Interviewer: The target is a cyclic nucleotide-binding domain-containing protein from Desulfosarcina: MKEKAEGWEIHITEMDLFTGLDLNVMGEIADNACEEASYPGGTLIFNEGDTATALFILVHGTVELKIGGEKTVYRLNGQSDIFGWSSLVENGTYTATAVAASDIQAIKIDARKMNRVFNGHPAFGLTVYRRLSAVFNKRLSSIYHRFLSV

The starting binder is a nanobody: QVQLVESGGGLVQAGGSLRLSCAASESSFFFYAIGWFRQAPGPEREFVATISFLGRRTYYRNSVKGRFTISRDNAKNTVYLQMNNMKPEDTAVYYCAATRINRATRPEDYDYWGQGTQVTVSS

Modelled complex:
């Protein structure tokens, strides 16, 4: 798969966040915070600006992320790409509109329930959030580089 | 790469029960749907049962429905096939397999396969 080198198109997979972590805690997340989700092509999953309550792991199919009305900024393919990360931010809102560009299968993760599992396993939760912070830092740094080079 | 290991096969009398296990070592295992297939002498692996990547939905071949139950324990990274009221026609090598596609019933939809475990049902 061709990957863009620009920072704000940097996406995260489930492997980026969860690789090597305790399988028992992964199982607790699956049992207590996750549900299966299927969306036909054309389905609006969430809107930019909506209160963010869930994140999604894309298992199969294609999702388009759109900003500022209808401009597609990125396409996610079902290689366990994660979207809806604003749900993990306190009082977060979605920063893009997510649309199913094909029939999709995803795992929908309730952010409050996942954080409840993290409360019982704080080292696990801390690692996940540290990894997430590192991705956002890379994204921010890439955006600064682009602005400075223009 | 997902590595799958089946266990629990063996000899059982007709009407008896066996439980097969499919264990994986990879932390992303629960992002896969898991299927059980079986192969008697002949060219094709026959679909038996599949369970979605969270364990919420199960699908069965009609001839085993009501006798076999597929389940998963995500904390143990293991899928089980409970086989009750077994019949001689259930005799086969049973394979577990993993796919990213829920409800997949064809062997070609599955990306990773175990080595198989023999199940023999005597009369």
């Amino acid at each position: 798969m061709k990957e863009k080198a620009e920072g704000w198109e940097i996406h995260i997979t489930e492997m980026d966040l969860f690789t090597g972590l305790d399988l028992n805690v992964m199982g607790e997340i699956a049992d207590n915070a996750c549900e299966e989700a299927s969306y036909p092509g054309g389905t609006l999953i969430f809107n930019e600006g909506d209160t963010a309550t869930a994140l999604f792991i894309l298992v199969h199919g294609t999702v388009e992320l759109k900003i500022g009305g209808e401009k597609t900024v990125y396409r996610l393919n079902g290689q366990s790409d994660i979207f809806g990360w604003s749900s993990l931010v306190e009082n977060g809102t979605y920063t893009a509109t997510a649309v199913a560009a094909s029939d999709i299968q995803a795992i929908k993760i309730d952010a409050r329930k996942m954080n409840r599992v993290f409360n019982g396993h704080p080292a696990f939760g801390l690692t996940v959030y540290r990894r997430l912070s590192a991705v956002f830092n890379k994204r921010l740094s890439s955006i600064y580089h682009r602005f400075l080079s223009v | 790469q997902v590595q799958l290991v089946e266990s629990g096969g063996g000899l059982v009398q007709a009407g008896g029960s066996l439980r097969l296990s499919c264990a994986a070592s990879e932390s992303s295992f629960f992002f896969y749907a898991i299927g059980w297939f079986r192969q008697a002498p002949g060219p094709e692996r026959e679909f038996v049962a599949t369970i979605s990547f969270l364990g919420r939905r199960t699908y069965y071949r009609n001839s085993v429905k009501g006798r076999f139950t597929i389940s998963r324990d995500n904390a143990k990274n293991t899928v089980y096939l409970q086989m009750n009221n077994m019949k001689p026609e259930d005799t086969a090598v049973y394979y577990c397999a993993a796919t990213r596609i829920n409800r997949a019933t064809r062997p070609e939809d599955y990306d990773y396969w175990g080595q198989g475990t023999q199940v023999t049902v005597s009369s």

Where do they meet?

Designer: On a patch of target helices and strands. Numbering each chain sequentially, binder Phe30 and Phe31 in CDR1 and Phe53 and Leu54 in CDR2 cover a largely nonpolar surface that includes target Met26, Ala30, Ile57, Val59 and Ile107. Several polar binder residues surround target Glu36. All structures here are modeled, so every effect on binding is a prediction.

Interviewer: What does aspartate in place of the binder's Asn102 do?

Designer: It is predicted to bind about as well, so the parent sequence, the best design so far, stands. The backbone hydrogen bond to target Gln105 survives, while the bond to target Glu36 goes.

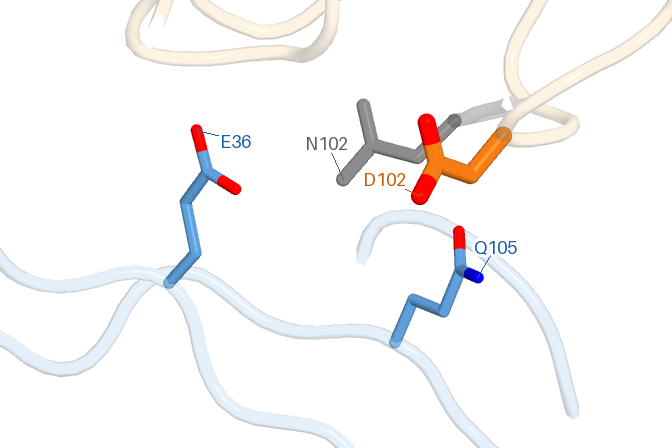
Aspartate in place of Asn102 near target Glu36 and Gln105, with the old side chain gray, the new one orange and target residues blue. Throughout, dashed lines are the polar contacts of just the one model drawn; some don't hold up in repeat predictions, and the text doesn't count them.

Interviewer: And leucine in place of Phe31, with lysine in place of Arg56?

Designer: The pair is computed to be favorable and enters the parent sequence. Leucine keeps target Glu14 and Ile57 but releases Ile107, while binder Phe30 gains both isoleucines. Lysine loses arginine's hydrogen bonds, so repacking may explain the gain, though neither change is isolated.

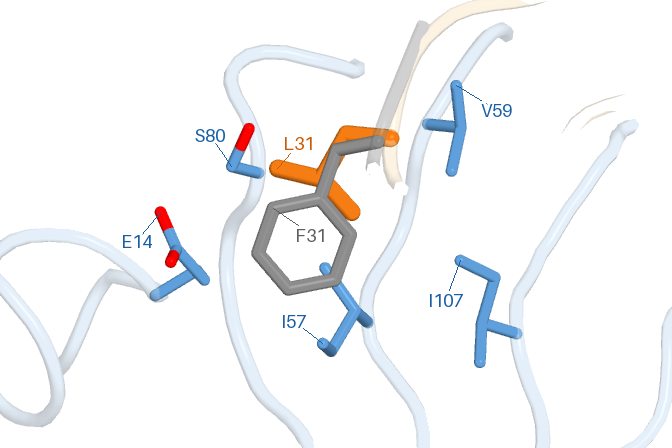
Leucine in place of Phe31, with target Glu14, Ile57 and Ile107.

Interviewer: What about proline in place of Phe30?

Designer: That variant is predicted to bind worse. Proline touches target Met26 and Ala30 but misses Ile57 and Ile107, and binder Leu31 loses its packing too. The small, rigid residue probably reshapes the loop.

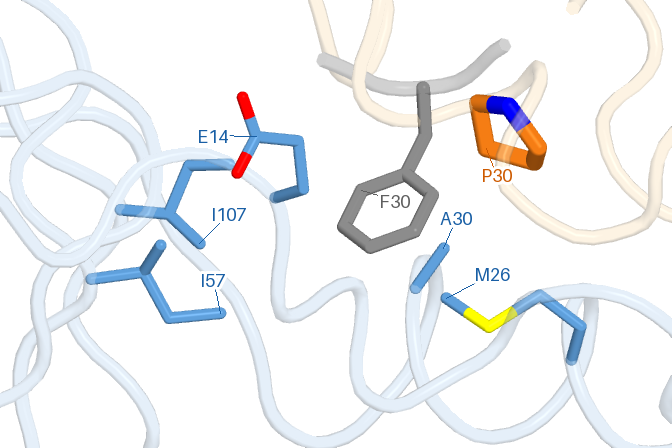
Proline in place of Phe30, with target Met26, Ala30, Ile57 and Ile107.

Interviewer: Tyrosine in place of Leu31, aspartate in place of Gly55 and glutamate in place of Arg100?

Designer: This is expected to be a far weaker binder, with no reliable placement on the target. Arg100's hydrogen bonds to target Val59 and Ser80 are at stake, and Asp55 could repel target Glu36, but the effects can't be separated.

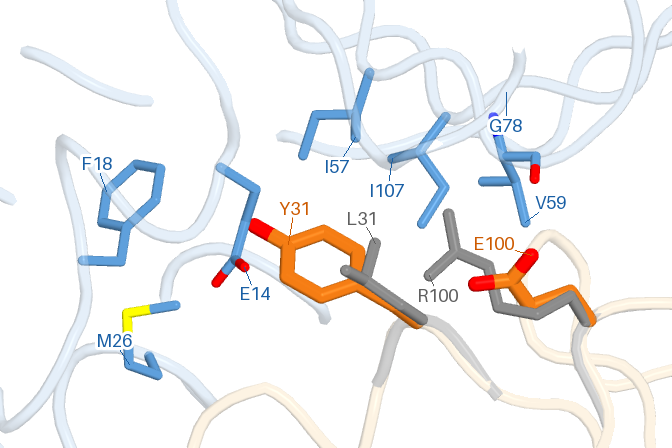
Glutamate in place of Arg100 and tyrosine in place of Leu31, laid onto the parent's pose, with target Glu14, Ile57 and Val59.

Interviewer: How does serine in place of Arg100 fare?

Designer: It is computed to be unfavorable. Serine rests against target Val59 and Gln79, but seems too short for arginine's hydrogen bonds to target Ser80 and the Val59 backbone.

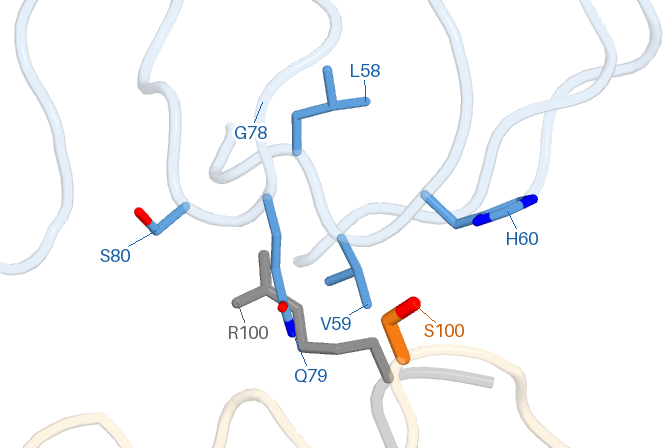
Serine in place of Arg100, with target Val59, Gln79 and Ser80.

Interviewer: Glutamate in place of Phe53?

Designer: The variant is predicted to bind far worse, and its position is uncertain. The parent's ring lies against target Val59, Gln105 and Ile107, where burying a charge is probably costly.

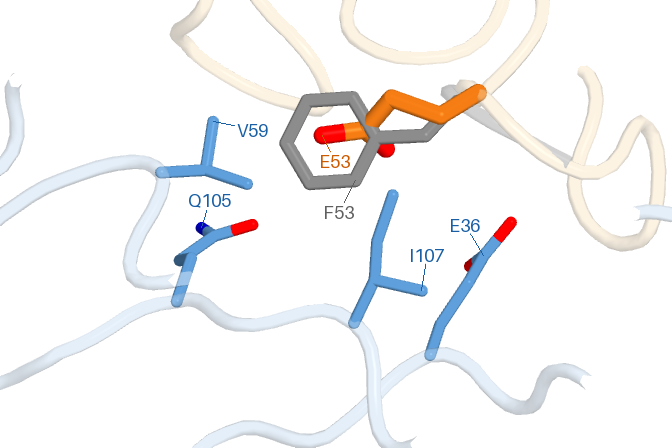
Glutamate in place of Phe53, laid onto the parent's pose, with target Val59, Gln105 and Ile107.

Interviewer: Take asparagine in place of Leu54 and glutamine in place of Lys56.

Designer: A much weaker binder is expected, and no dependable complex emerges. Leu54 fits against target Cys34, Glu35, Glu36 and Ile107, with Lys56 beside Glu36. Losing both a nonpolar contact and a complementary charge could explain it.

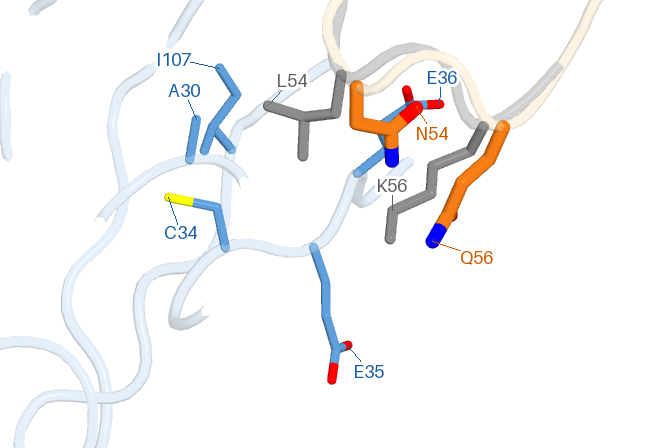
Asparagine in place of Leu54 and glutamine in place of Lys56, laid onto the parent's pose, with target Cys34, Glu36 and Ile107.

Interviewer: What of glycine in place of Ser27, with leucine in place of both Phe30 and Ser52?

Designer: Together they are computed to be strongly unfavorable. Leu52 touches target Glu36 but cannot supply serine's hydrogen bond, and Leu30 misses target Ile57 and Ile107. Either loss may matter, whereas position 27 only grazes the target before and after.

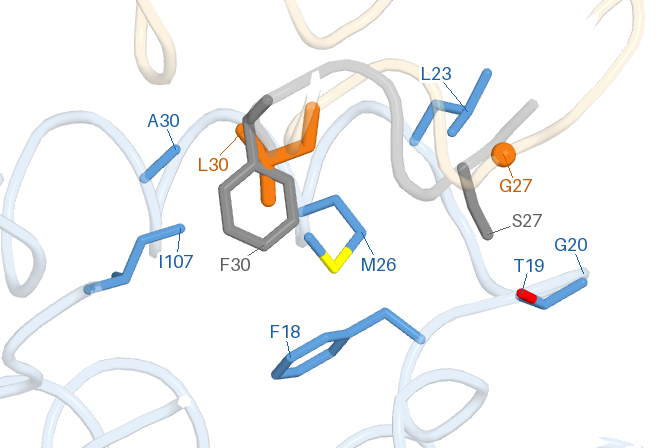
Leucine in place of Phe30 and glycine in place of Ser27, with target Leu23, Met26 and Ala30.

Interviewer: Valine in place of Phe30, serine in place of Leu31 and isoleucine in place of Leu54?

Designer: That combination is predicted to bind much worse and can't be placed with confidence. Smaller CDR1 side chains may uncover target Ile57, and isoleucine's branching may fit poorly beside target Cys34.

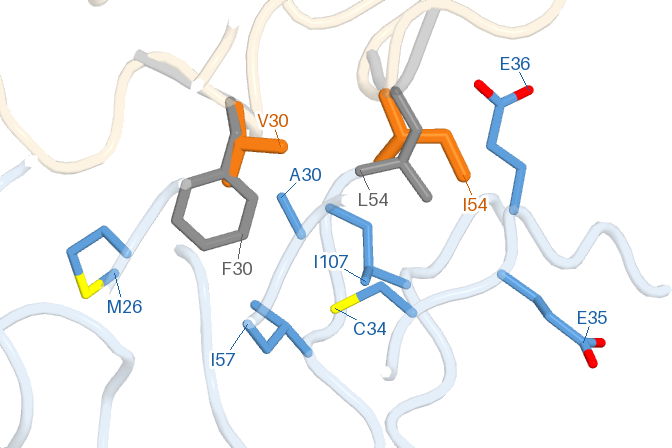
Isoleucine in place of Leu54 and valine in place of Phe30, laid onto the parent's pose, with target Met26, Cys34, Ile57 and Ile107.

Interviewer: How about tryptophan in place of Phe29, arginine in place of Lys56 and aspartate in place of Asn102?

Designer: This variant is expected to be a stronger binder and becomes the parent sequence. Where lysine only leans on target Glu36, the restored arginine hydrogen-bonds to the backbone of target Ala30 and Cys34, and through its own backbone to Glu36. Binder Arg57 regains a salt bridge with that glutamate, and Asp102's backbone bonds to target Gln105. Trp29, like its predecessor, makes no lasting contact. The polar network plausibly helps, but the credit belongs to the set.

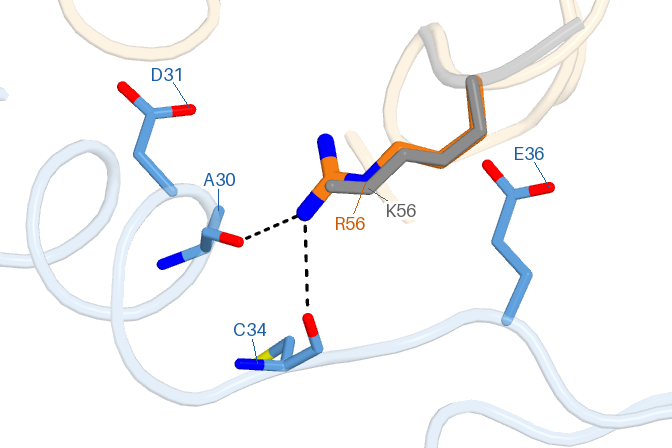
Arginine in place of Lys56, with target Ala30, Cys34 and Glu36.

Interviewer: Asparagine in place of Gly55?

Designer: The change is computed to be highly unfavorable, leaving no trustworthy pose. Glycine's backbone hydrogen-bonds to target Glu36, and the loop may need its flexibility or small size there.

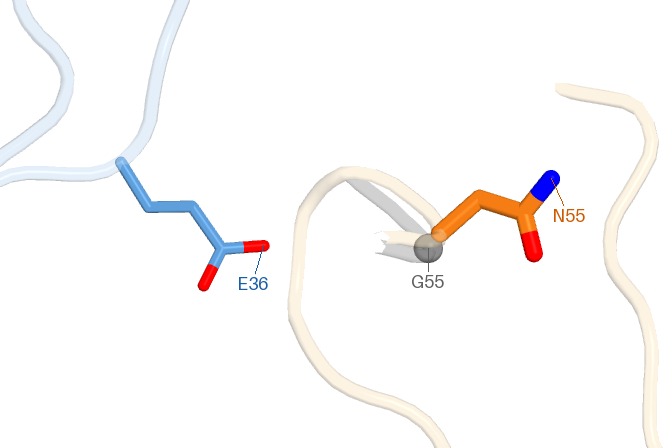
Asparagine in place of Gly55, with target Glu36.

Interviewer: And tryptophan in place of Ser52, plus phenylalanine in place of Leu54?

Designer: It is predicted to bind far worse, with its docking unresolved. Both original residues hydrogen-bond to target Glu36, leucine through its backbone, and large rings probably crowd that spot.

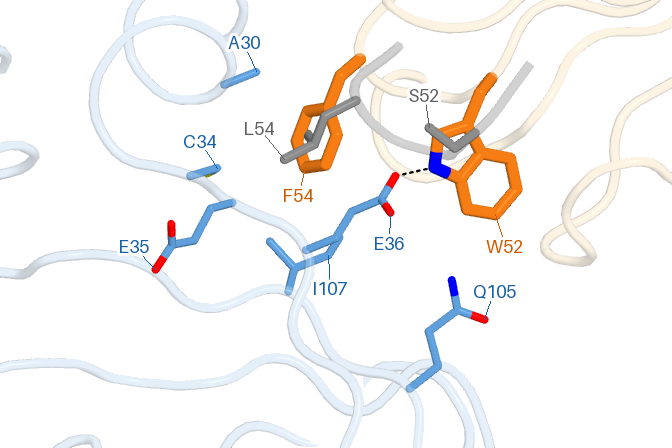
Phenylalanine in place of Leu54 and tryptophan in place of Ser52, with target Cys34, Glu36 and Ile107.

Interviewer: Tyrosine in place of Ser52, histidine in place of Phe53 and lysine in place of Arg57?

Designer: The expectation is a far weaker binder, without a clear bound arrangement. The changes may disrupt Ser52's hydrogen bond and Arg57's salt bridge to target Glu36, while offering target Val59 a more polar ring.

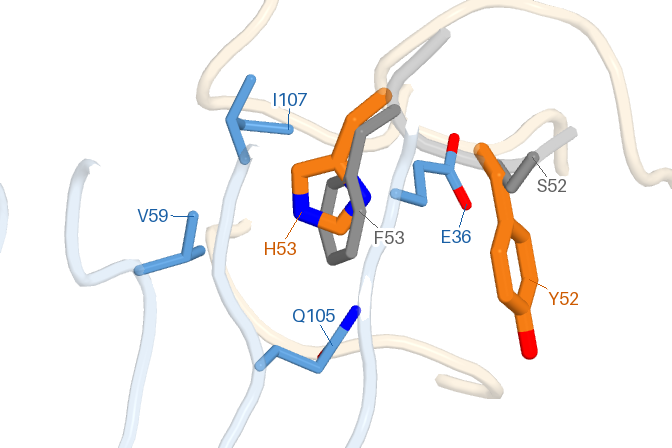
Histidine in place of Phe53 and tyrosine in place of Ser52, with target Glu36, Val59 and Gln105.

Interviewer: What happens with tyrosine in place of Phe53?

Designer: It is predicted to bind better, and the change joins the parent sequence. Tyrosine keeps target Val59 and Gln105 and adds Ile107, while binder Trp29 now reaches target Glu14 and Met26. That packing apparently outweighs losses elsewhere, including Asp102's hydrogen bond. No bond from the new hydroxyl appears.

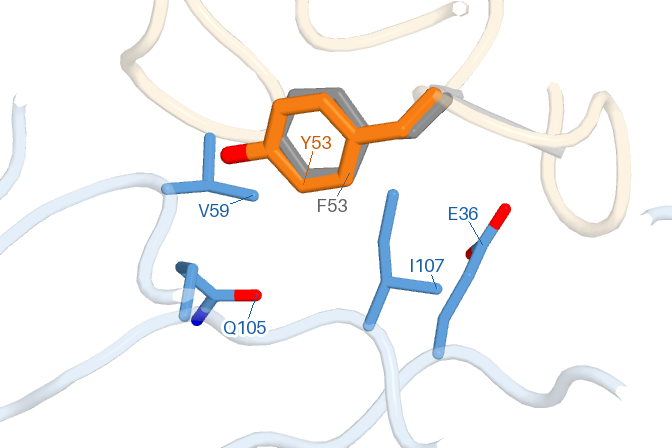
Tyrosine in place of Phe53, with target Val59, Gln105 and Ile107.

Interviewer: Aspartate in place of Ser28, lysine in place of Arg56 and threonine in place of Arg57?

Designer: These are computed to be unfavorable together. Position 28 trades a hydrogen bond with target Glu14 for a like charge near target Asp16. Lysine drops the bonds to target Ala30 and Cys34, and threonine forfeits the salt bridge to target Glu36. Each could contribute.

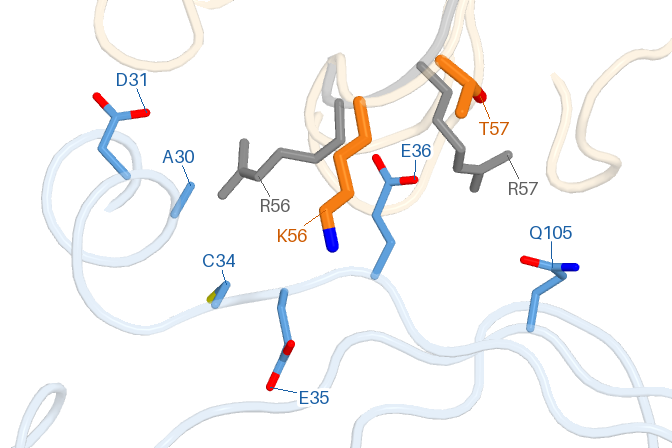
Lysine in place of Arg56 and threonine in place of Arg57, with target Ala30, Cys34 and Glu36.

Interviewer: Glycine in place of Ser28 and aspartate in place of Ser52?

Designer: This is expected to be a much weaker binder, with no convincing fit. The serines hydrogen-bond to target Glu14 and Glu36 respectively. Glycine lacks the hydroxyl, and aspartate likely repels Glu36.

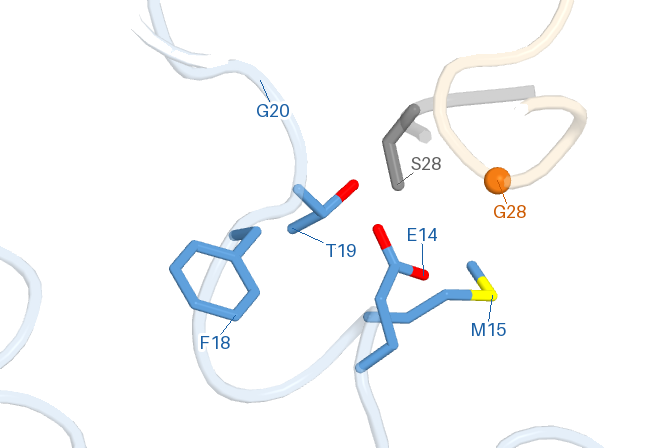
Glycine in place of Ser28, laid onto the parent's pose, with target Glu14 and Phe18.

Interviewer: Which design comes out best?

Designer: The one carrying Trp29, Leu31, Tyr53 and Asp102, with Arg56 restored: QVQLVESGGGLVQAGGSLRLSCAASESSWFLYAIGWFRQAPGPEREFVATISYLGRRTYYRNSVKGRFTISRDNAKNTVYLQMNNMKPEDTAVYYCAATRIDRATRPEDYDYWGQGTQVTVSS

It is predicted to bind far better than the start. In its confidently modeled interface, Trp29 nestles among target Glu14, Phe18, Met26, Ile29 and Ala30, while Leu31 now sits against target Ser80.

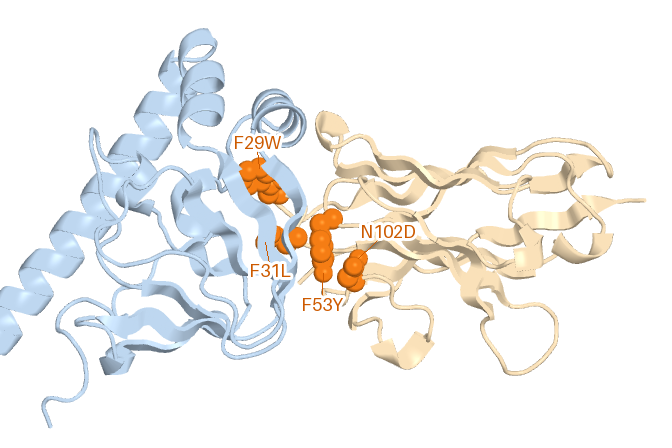
The final complex, with the target pale blue, the binder pale orange and side chains that differ from the start as orange spheres.

Interviewer: So what does this target want from a binder?

Designer: The predictions favor a CDR2 built around target Glu36: a small hydrogen-bonding serine at 52, leucine at 54, glycine at 55, and arginines at 56 and 57 for bonds to the target backbone and a salt bridge. They prefer tyrosine over phenylalanine at 53, against target Val59 and Ile107, and arginine at 100 to reach target Ser80. In CDR1 they favor Ser28 followed by sizable hydrophobic residues, though that evidence comes mostly from combined changes. They disfavor proline at 30, and variants that bring bulk to 52 or 55 or acidic side chains to CDR2.